Q: The target is an ankyrin, with this sequence: MHTAENYLQLEPSADKNYAIRLAARNGHTEIGKYLLTNPRVDPSANCNFAIQWASNYGHANVVKLLLEDPRVDPSANANFAIKWASYNGHAYVVKLLLADSRVDPSANDNFAIKWASYNGHADVVKLLLADSRVDPSADDNIAIKSASQYGHAEVVKLLLADSRVDRYNNAIQ

The starting minibinder is: MRAFFSKSDRAALREYRRQQRAWIRELRERARKYSSGEASGLSRPARRILLALILIVLRRSEAQ

Co-folded model of the target and the binder:
Amino acid sequence: MHTAENYLQLEPSADKNYAIRLAARNGHTEIGKYLLTNPRVDPSANCNFAIQWASNYGHANVVKLLLEDPRVDPSANANFAIKWASYNGHAYVVKLLLADSRVDPSANDNFAIKWASYNGHADVVKLLLADSRVDPSADDNIAIKSASQYGHAEVVKLLLADSRVDRYNNAIQ
Amino acid sequence: MRAFFSKSDRAALREYRRQQRAWIRELRERARKYSSGEASGLSRPARRILLALILIVLRRSEAQ
């Protein structure tokens, strides 16, 4: 068995998949398009690293490009993409992800809306509230409690307008 | 109020930050390898493209 051949098989696209992973994380859509014309480039490599980190950094055009490839799983790693795009306030990425039926915006006990609310990302909160799977009252209404405490008035307004939020148990005790 | 978030949520945040730092270390290691011309199984143009992308990512990460 040839050592060099085994190395390439154990890392079959390591450097090529490094390029798509880097292009995705950096938001370089044209490099991503070029790389994806090569059938040996795997945009789902390393547990769907590319879509996870493009989503985390708000690179919506790259996310859109990656979602066109059937090998890409936007729900990978316990819905990492929607959770961290929401945490970081990347509303257009969140919108793209929510349109894919594999994505669960309520993953990890509604992590997305809890942390988007905590961080004051009203445009993300609005998108998440439009999805019936989301529970904005999760974790004893921590979303509205934390948004109130940190002065995120627009988030508080959005949450108070939602019938799923229990006004009697809100952050104002 | 931050104290009311679950230990699981806070642990996820710590792991997320650890993953970001680990990626930066890997990028620096690969930047050294590609710039030195060490054997990587890649052509010179491929190494140039990858190195350019790595330097862009590192510059963004250092600005944070």

Where do they meet?

A: The binder's first helix lies along an aromatic stretch of the target that includes Y18, F49, W53, F80, W84 and W115. Its opening loop reaches target Y118 and I142, and its second helix rests near target A19, L22 and N26. All structures and changes in binding here are predicted, not measured.

Q: Take that design as the parent sequence. With F5→L, R17→Y and E26→Y, does it still hold onto the target as well?

A: No, it is predicted to hold on less well. In the parent, loop residue F5 lies against target W115, Y118 and I142. On the first helix, E26 touches target Y18, while R17 has no steady partner. The variant cannot be placed with confidence, so the cause remains unclear.

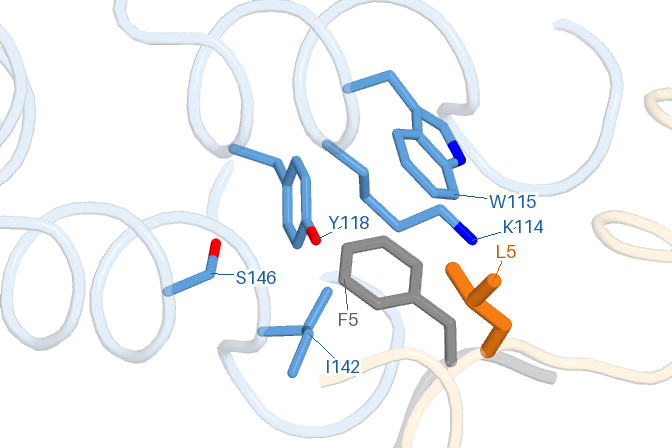
F5→L near target W115, Y118 and I142, with the old side chain gray, the new one orange and target residues blue. Dashes in these pictures mark polar contacts in a single prediction; the text goes by what most predictions agree on, which may be fewer bonds.

Q: Is R60→A worth synthesizing for tighter binding?

A: Probably not; predicted binding looks unchanged. Alanine removes this second-helix arginine's hydrogen bonding to target N26, while binder S43 gains a bond to target E11. The arginine's contribution seems small or easily offset.

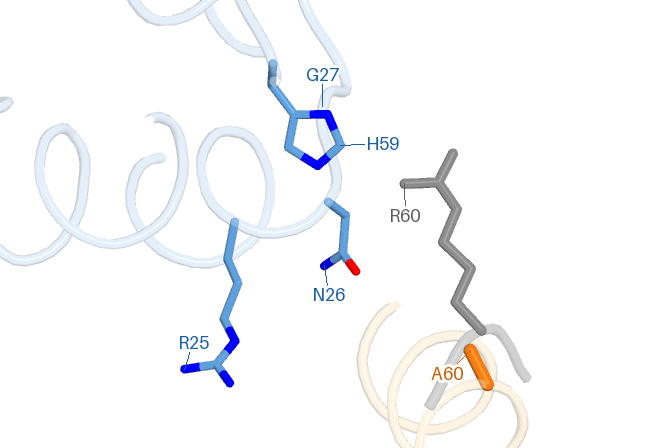
R60→A beside target R25 and N26.

Q: Does a design with A12→T, Y16→I and Y34→F lose or gain affinity?

A: It loses predicted affinity. All three sit on the first helix. T12 fits closer to target W84 and F111 and hydrogen-bonds to target N108. However, I16 gives up hydrogen bonds to target N56 and N88, and F34 lacks the hydroxyl that bonded to target D15. Those losses may outweigh the gain.

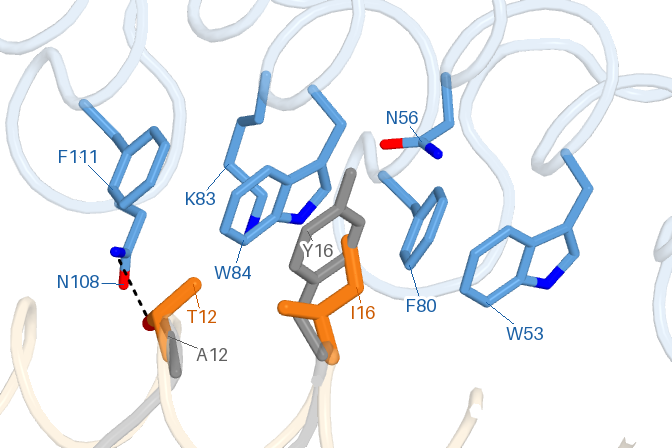
Y16→I and A12→T with target W53, N56, W84, N108 and F111.

Q: Do F5→M, Y16→S and Q20→V damage the interface?

A: Yes, predicted binding suffers greatly, and no reliable bound arrangement emerges. Serine is too small to cover target W53, F80 and W84 as Y16 does, and valine cannot replace Q20's hydrogen bond to target Y57. That could explain the drop, though the binder's loop also loses its F5 ring.

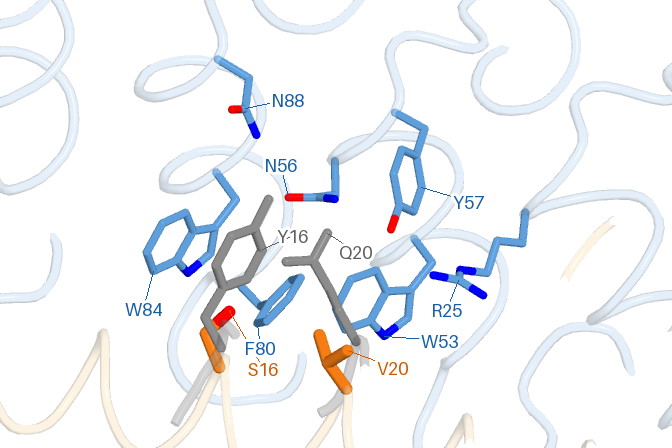
Y16→S and Q20→V among target W53, Y57, F80 and W84.

Q: Up, down, or flat: binding after L27→Y, R30→H and L42→F?

A: Flat, as modelled. On the first helix, Y27 settles against target L22, and H30 replaces a salt bridge to target D15 with a hydrogen bond. Loop position 42 stays unengaged. The binder shifts, and its I54 and V57 lose their packing, perhaps cancelling any benefit.

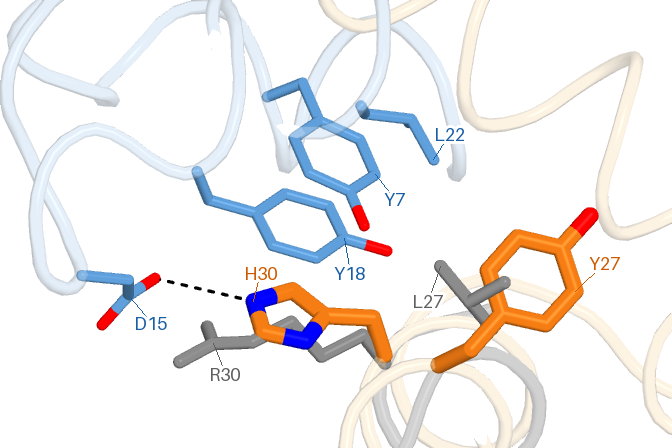
R30→H and L27→Y near target D15, Y18 and L22.

Q: Which direction does affinity move with S8→T?

A: It is predicted to stay put. Both side chains only graze target N108 from early in the first helix, so the added methyl seems to have little to do.

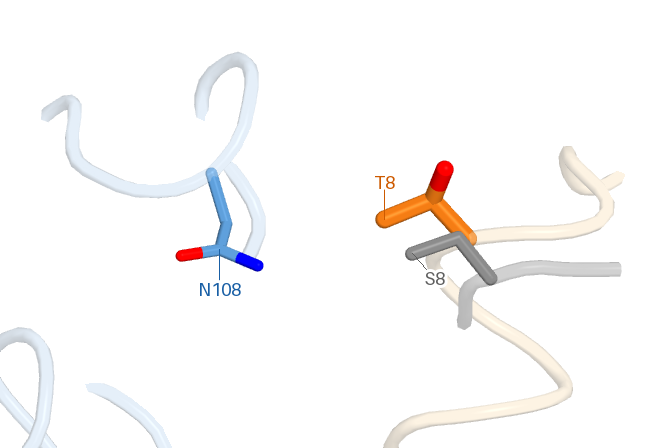
S8→T beside target N108.

Q: With R2→H, R30→Y and L50→M, does the binder hold on as well as before?

A: Yes, about as well in the prediction. On the second helix, M50 reaches target Y18 and L22 as well as A19, and loop residue H2 brushes target Y118 and Y150. Against that, Y30 touches target D15 without arginine's salt bridge, and binder D9 loses its hydrogen bond to target W115.

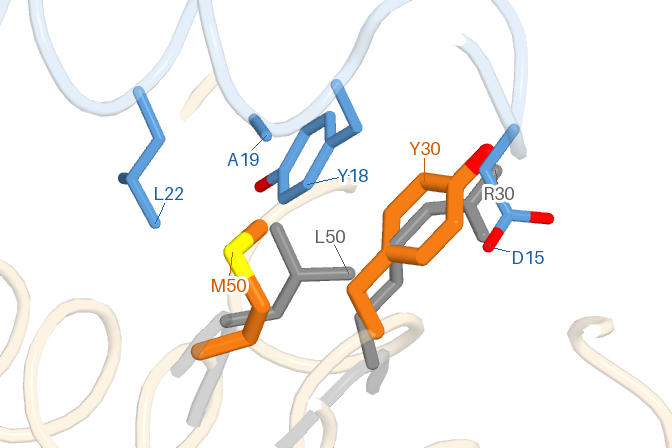
R30→Y and L50→M with target D15, Y18, A19 and L22.

Q: Would I54→S be worth making for tighter binding?

A: Yes, likely so: predicted binding improves. Isoleucine on the second helix leans on target L22, whereas serine hydrogen-bonds to target Y18. Binder R30 also gains a bond to the backbone of target D15, though binder D9 loses its bond to target W115. A small polar group plausibly suits this spot beside a tyrosine. This design becomes the parent sequence.

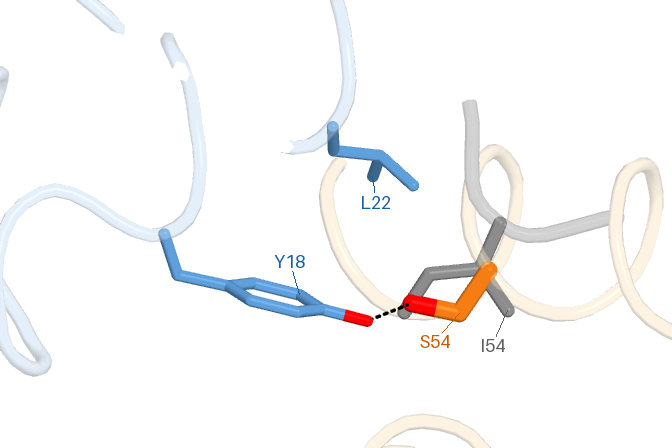
I54→S beside target Y18 and L22.

Q: Relative to that parent, do S8→D, D9→E and E26→N gain or lose affinity?

A: They are predicted to lose it. Along the first helix, D8 has no steady contact, and E9 keeps both the salt bridge to target K114 and the like charge near target D139. Neutral asparagine at position 26 gives up the salt bridge to target R21 and most contact with target Y18, and binder S54 loses its bond to that tyrosine. The cost may lie there, but no mutation is isolated.

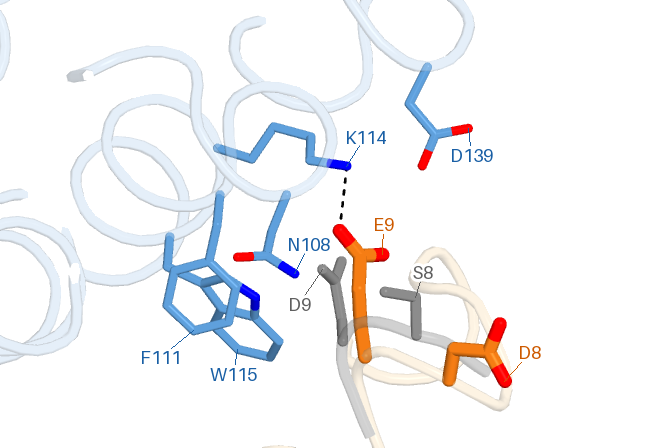
D9→E and S8→D near target N108, K114 and D139.

Q: Does Y16→K harm the interface?

A: No, binding is expected to hold. Like tyrosine, lysine lies against target W53, F80 and W84 and hydrogen-bonds to target N56. Its long carbon chain and polar tip apparently stand in for the ring and hydroxyl.

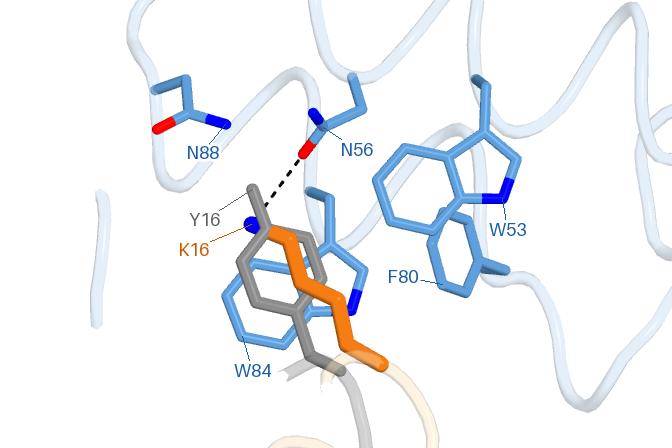
Y16→K among target W53, N56, F80 and W84.

Q: And after Y16→F: up, down, or flat?

A: Flat, by prediction. Phenylalanine keeps the packing against target W53, N56, F80 and W84 but drops the hydrogen bond to N56. Together with lysine, this suggests that covering the patch matters more than having tyrosine's hydroxyl.

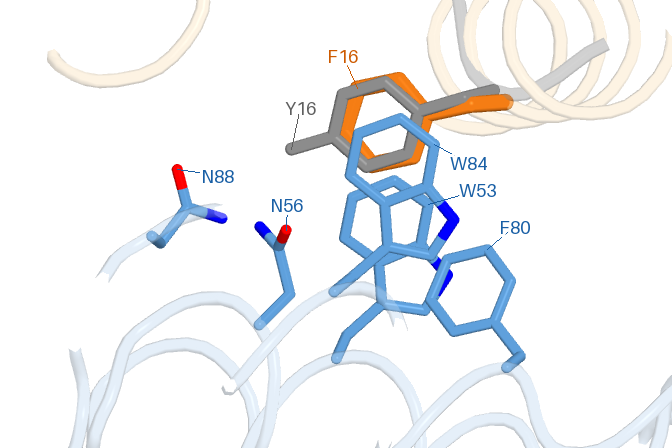
Y16→F among target W53, N56, F80 and W84.

Q: Where does affinity go with Y16→W, W23→D and R30→W?

A: Downward, as computed. W16 reaches target Y87 but leaves target W53. Farther along the first helix, D23 gains a salt bridge to target R25 but loses tryptophan's contact with target Y18 and L22, and W30 cannot pair with the charge on target D15. Lost nonpolar coverage is a plausible cause, though the mutations cannot be separated.

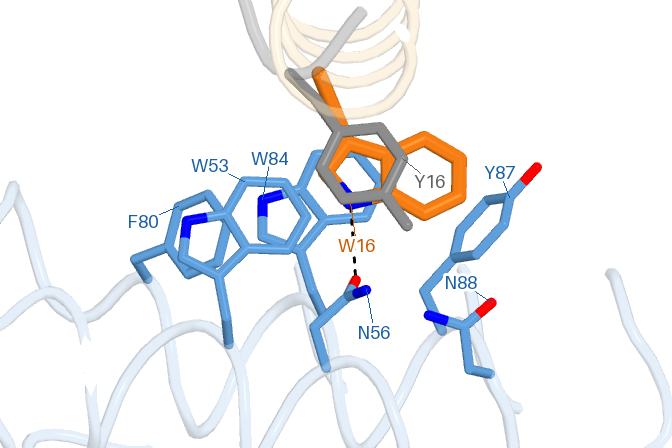
Y16→W with target W53, N56, F80, W84 and Y87.

Q: Does a design carrying R2→M, F5→I and P45→F keep its hold?

A: Yes, its predicted hold is much the same. In the opening loop, M2 skims target Y150, and I5 retains target W115 while letting go of Y118 and I142. On the second helix, F45 meets target Y7 as proline does. The full reach of binder F5 seems dispensable here.

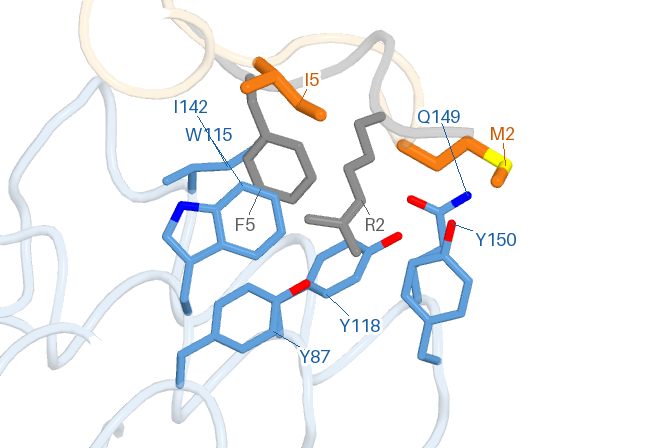
F5→I and R2→M near target W115, Y118, I142 and Y150.

Q: Is the combination of R2→W, L27→H and R30→V worth synthesizing?

A: Probably not; computed binding is about level. W2 finds no steady partner, and H27 turns a glancing contact with target Y18 into a hydrogen bond. V30 still touches that tyrosine but loses target D15, so the salt bridge there appears replaceable.

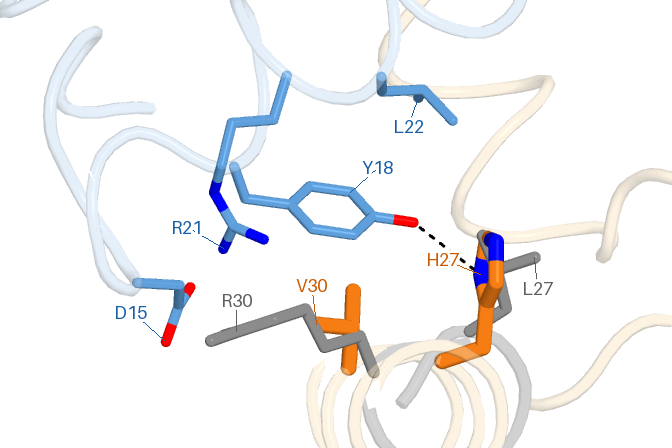
R30→V and L27→H near target D15, Y18, R21 and L22.

Q: Is affinity gained or lost with L27→K, R30→Y and L42→F?

A: Neither, according to the prediction. K27 hardly reaches target Y18, Y30 rests on target D15 and Y18 without arginine's polar bonds, and F42 has no lasting contact. The binder shifts, its Q20 gaining hydrogen bonds to target R25 and Y57 as its L50 leaves target A19. It looks like an even trade.

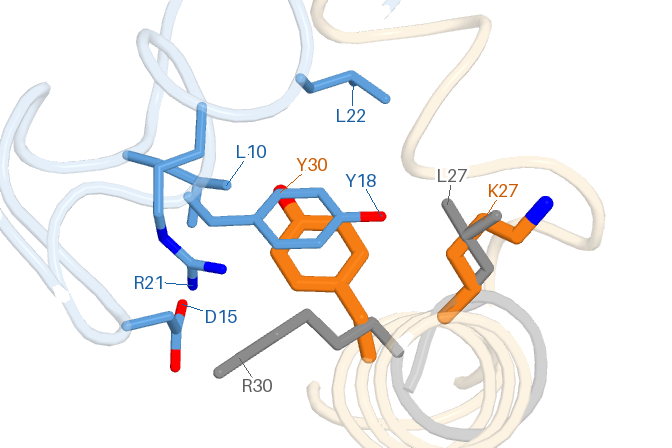
R30→Y and L27→K with target D15, Y18, R21 and L22.

Q: Do F4→L, L42→V and L53→A damage the interface?

A: No, modelled binding holds. In the loops, position 4 moves from target Q149 to I142, and V42 settles on target E11. On the second helix, A53 loses target H28 but keeps L22, and its backbone hydrogen-bonds to target N26, which may compensate for the smaller side chain.

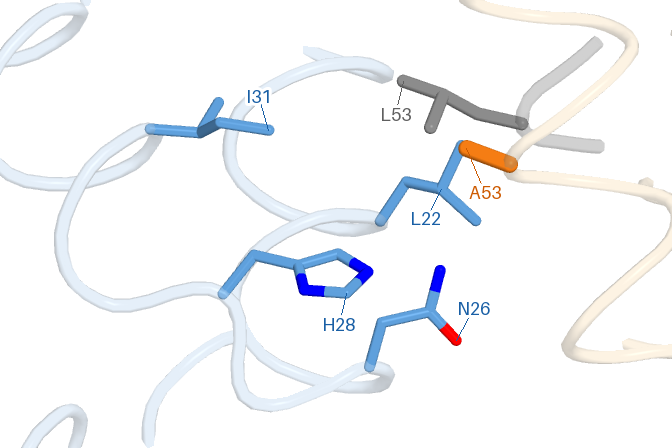
L53→A beside target L22, N26, H28 and I31.

Q: Is binding up, down, or flat after F4→T, L27→A and L53→M?

A: Up, in the prediction. M53 keeps leucine's contacts with target L22 and H28, adds target A23 and I31, and bonds through its backbone to target N26. T4 and A27 touch the target only lightly, while binder W23 moves from target Y18 and L22 toward W53. Flexible methionine may fill its hollow better, but the gain belongs to the three mutations together. They join S54 in the new parent sequence.

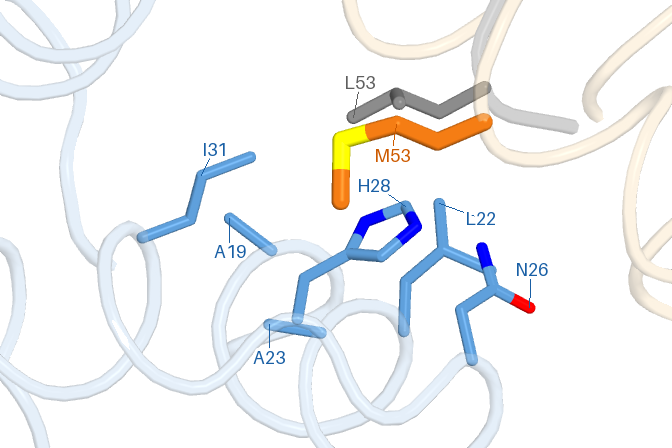
L53→M among target L22, A23, N26, H28 and I31.

Q: Which way does affinity move with W23→F, R30→Q and R60→E?

A: Upward, as predicted. The smaller ring of F23 keeps target R25 and F49 and exchanges W53 and Y57 for Y18, R21 and L22. Q30 stays on target Y18, giving up the salt bridge to target D15 but removing a positive charge near target R21. E60 swaps a hydrogen bond to target N26 for a salt bridge with target R25. Better charge matching with those arginines may help, although no mutation is tested alone. All three pass into the parent sequence.

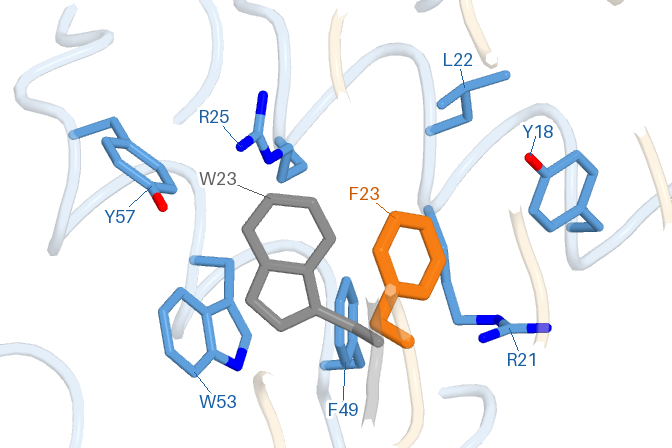
W23→F among target Y18, R21, L22, R25, F49 and W53.

Q: With Q19→D, does the binder still hold on as well?

A: Yes, it is expected to hold about as well, and the parent stays. Glutamine on the first helix hydrogen-bonds to target Q52 and W53, whereas the shorter aspartate only brushes target W53 and N77. Binder F5 gains packing while other contacts lapse, so the contacts do not clearly explain the tie.

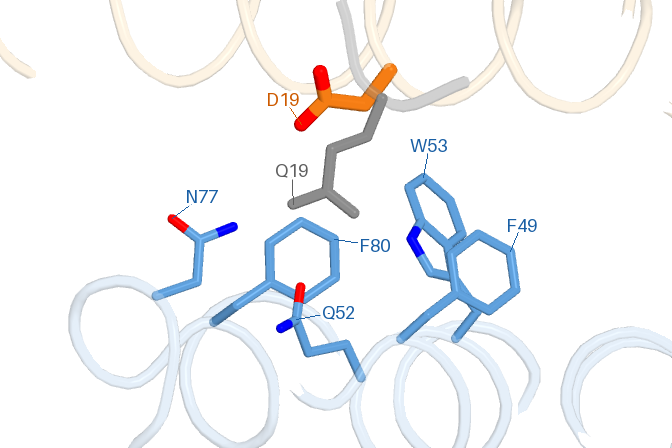
Q19→D near target Q52, W53 and N77.

Q: Which design comes out best overall?

A: The one carrying F4→T, W23→F, L27→A, R30→Q, L53→M, I54→S and R60→E. It is predicted to bind far better than the start, with a confidently modelled interface.

Its sequence is: MRATFSKSDRAALREYRRQQRAFIREAREQARKYSSGEASGLSRPARRILLAMSLIVLRESEAQ

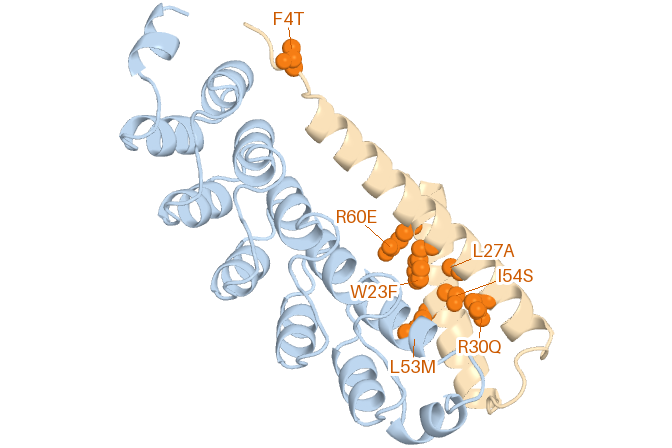
The whole final complex, with the target pale blue, the binder pale orange and side chains that differ from the start as orange spheres.

Q: What does this target want from a binder?

A: The predictions favor a first helix that covers the target's exposed aromatic rings. Binder position 16 needs to span target W53, F80 and W84 and reach N56, as tyrosine, phenylalanine and lysine all do. Position 23 suits an aromatic ring against target R25 and F49. The best design also keeps acids at 9 and 26, facing target K114 and R21, while position 30 tolerates varied side chains against target Y18.

On the second helix, they favor a small hydrogen-bonding serine at 54 beside target Y18, the only gain traced to a single mutation. Methionine at 53, reaching target A23 and I31, and glutamate at 60, facing target R25, are favored within combinations.

They disfavor combinations that put a short side chain at 16, replace the ring at 23 with aspartate, or remove the acid at 26, though none of these changes is isolated. Added bulk at loop positions 2 and 42 shows no predicted benefit in the designs that carry it.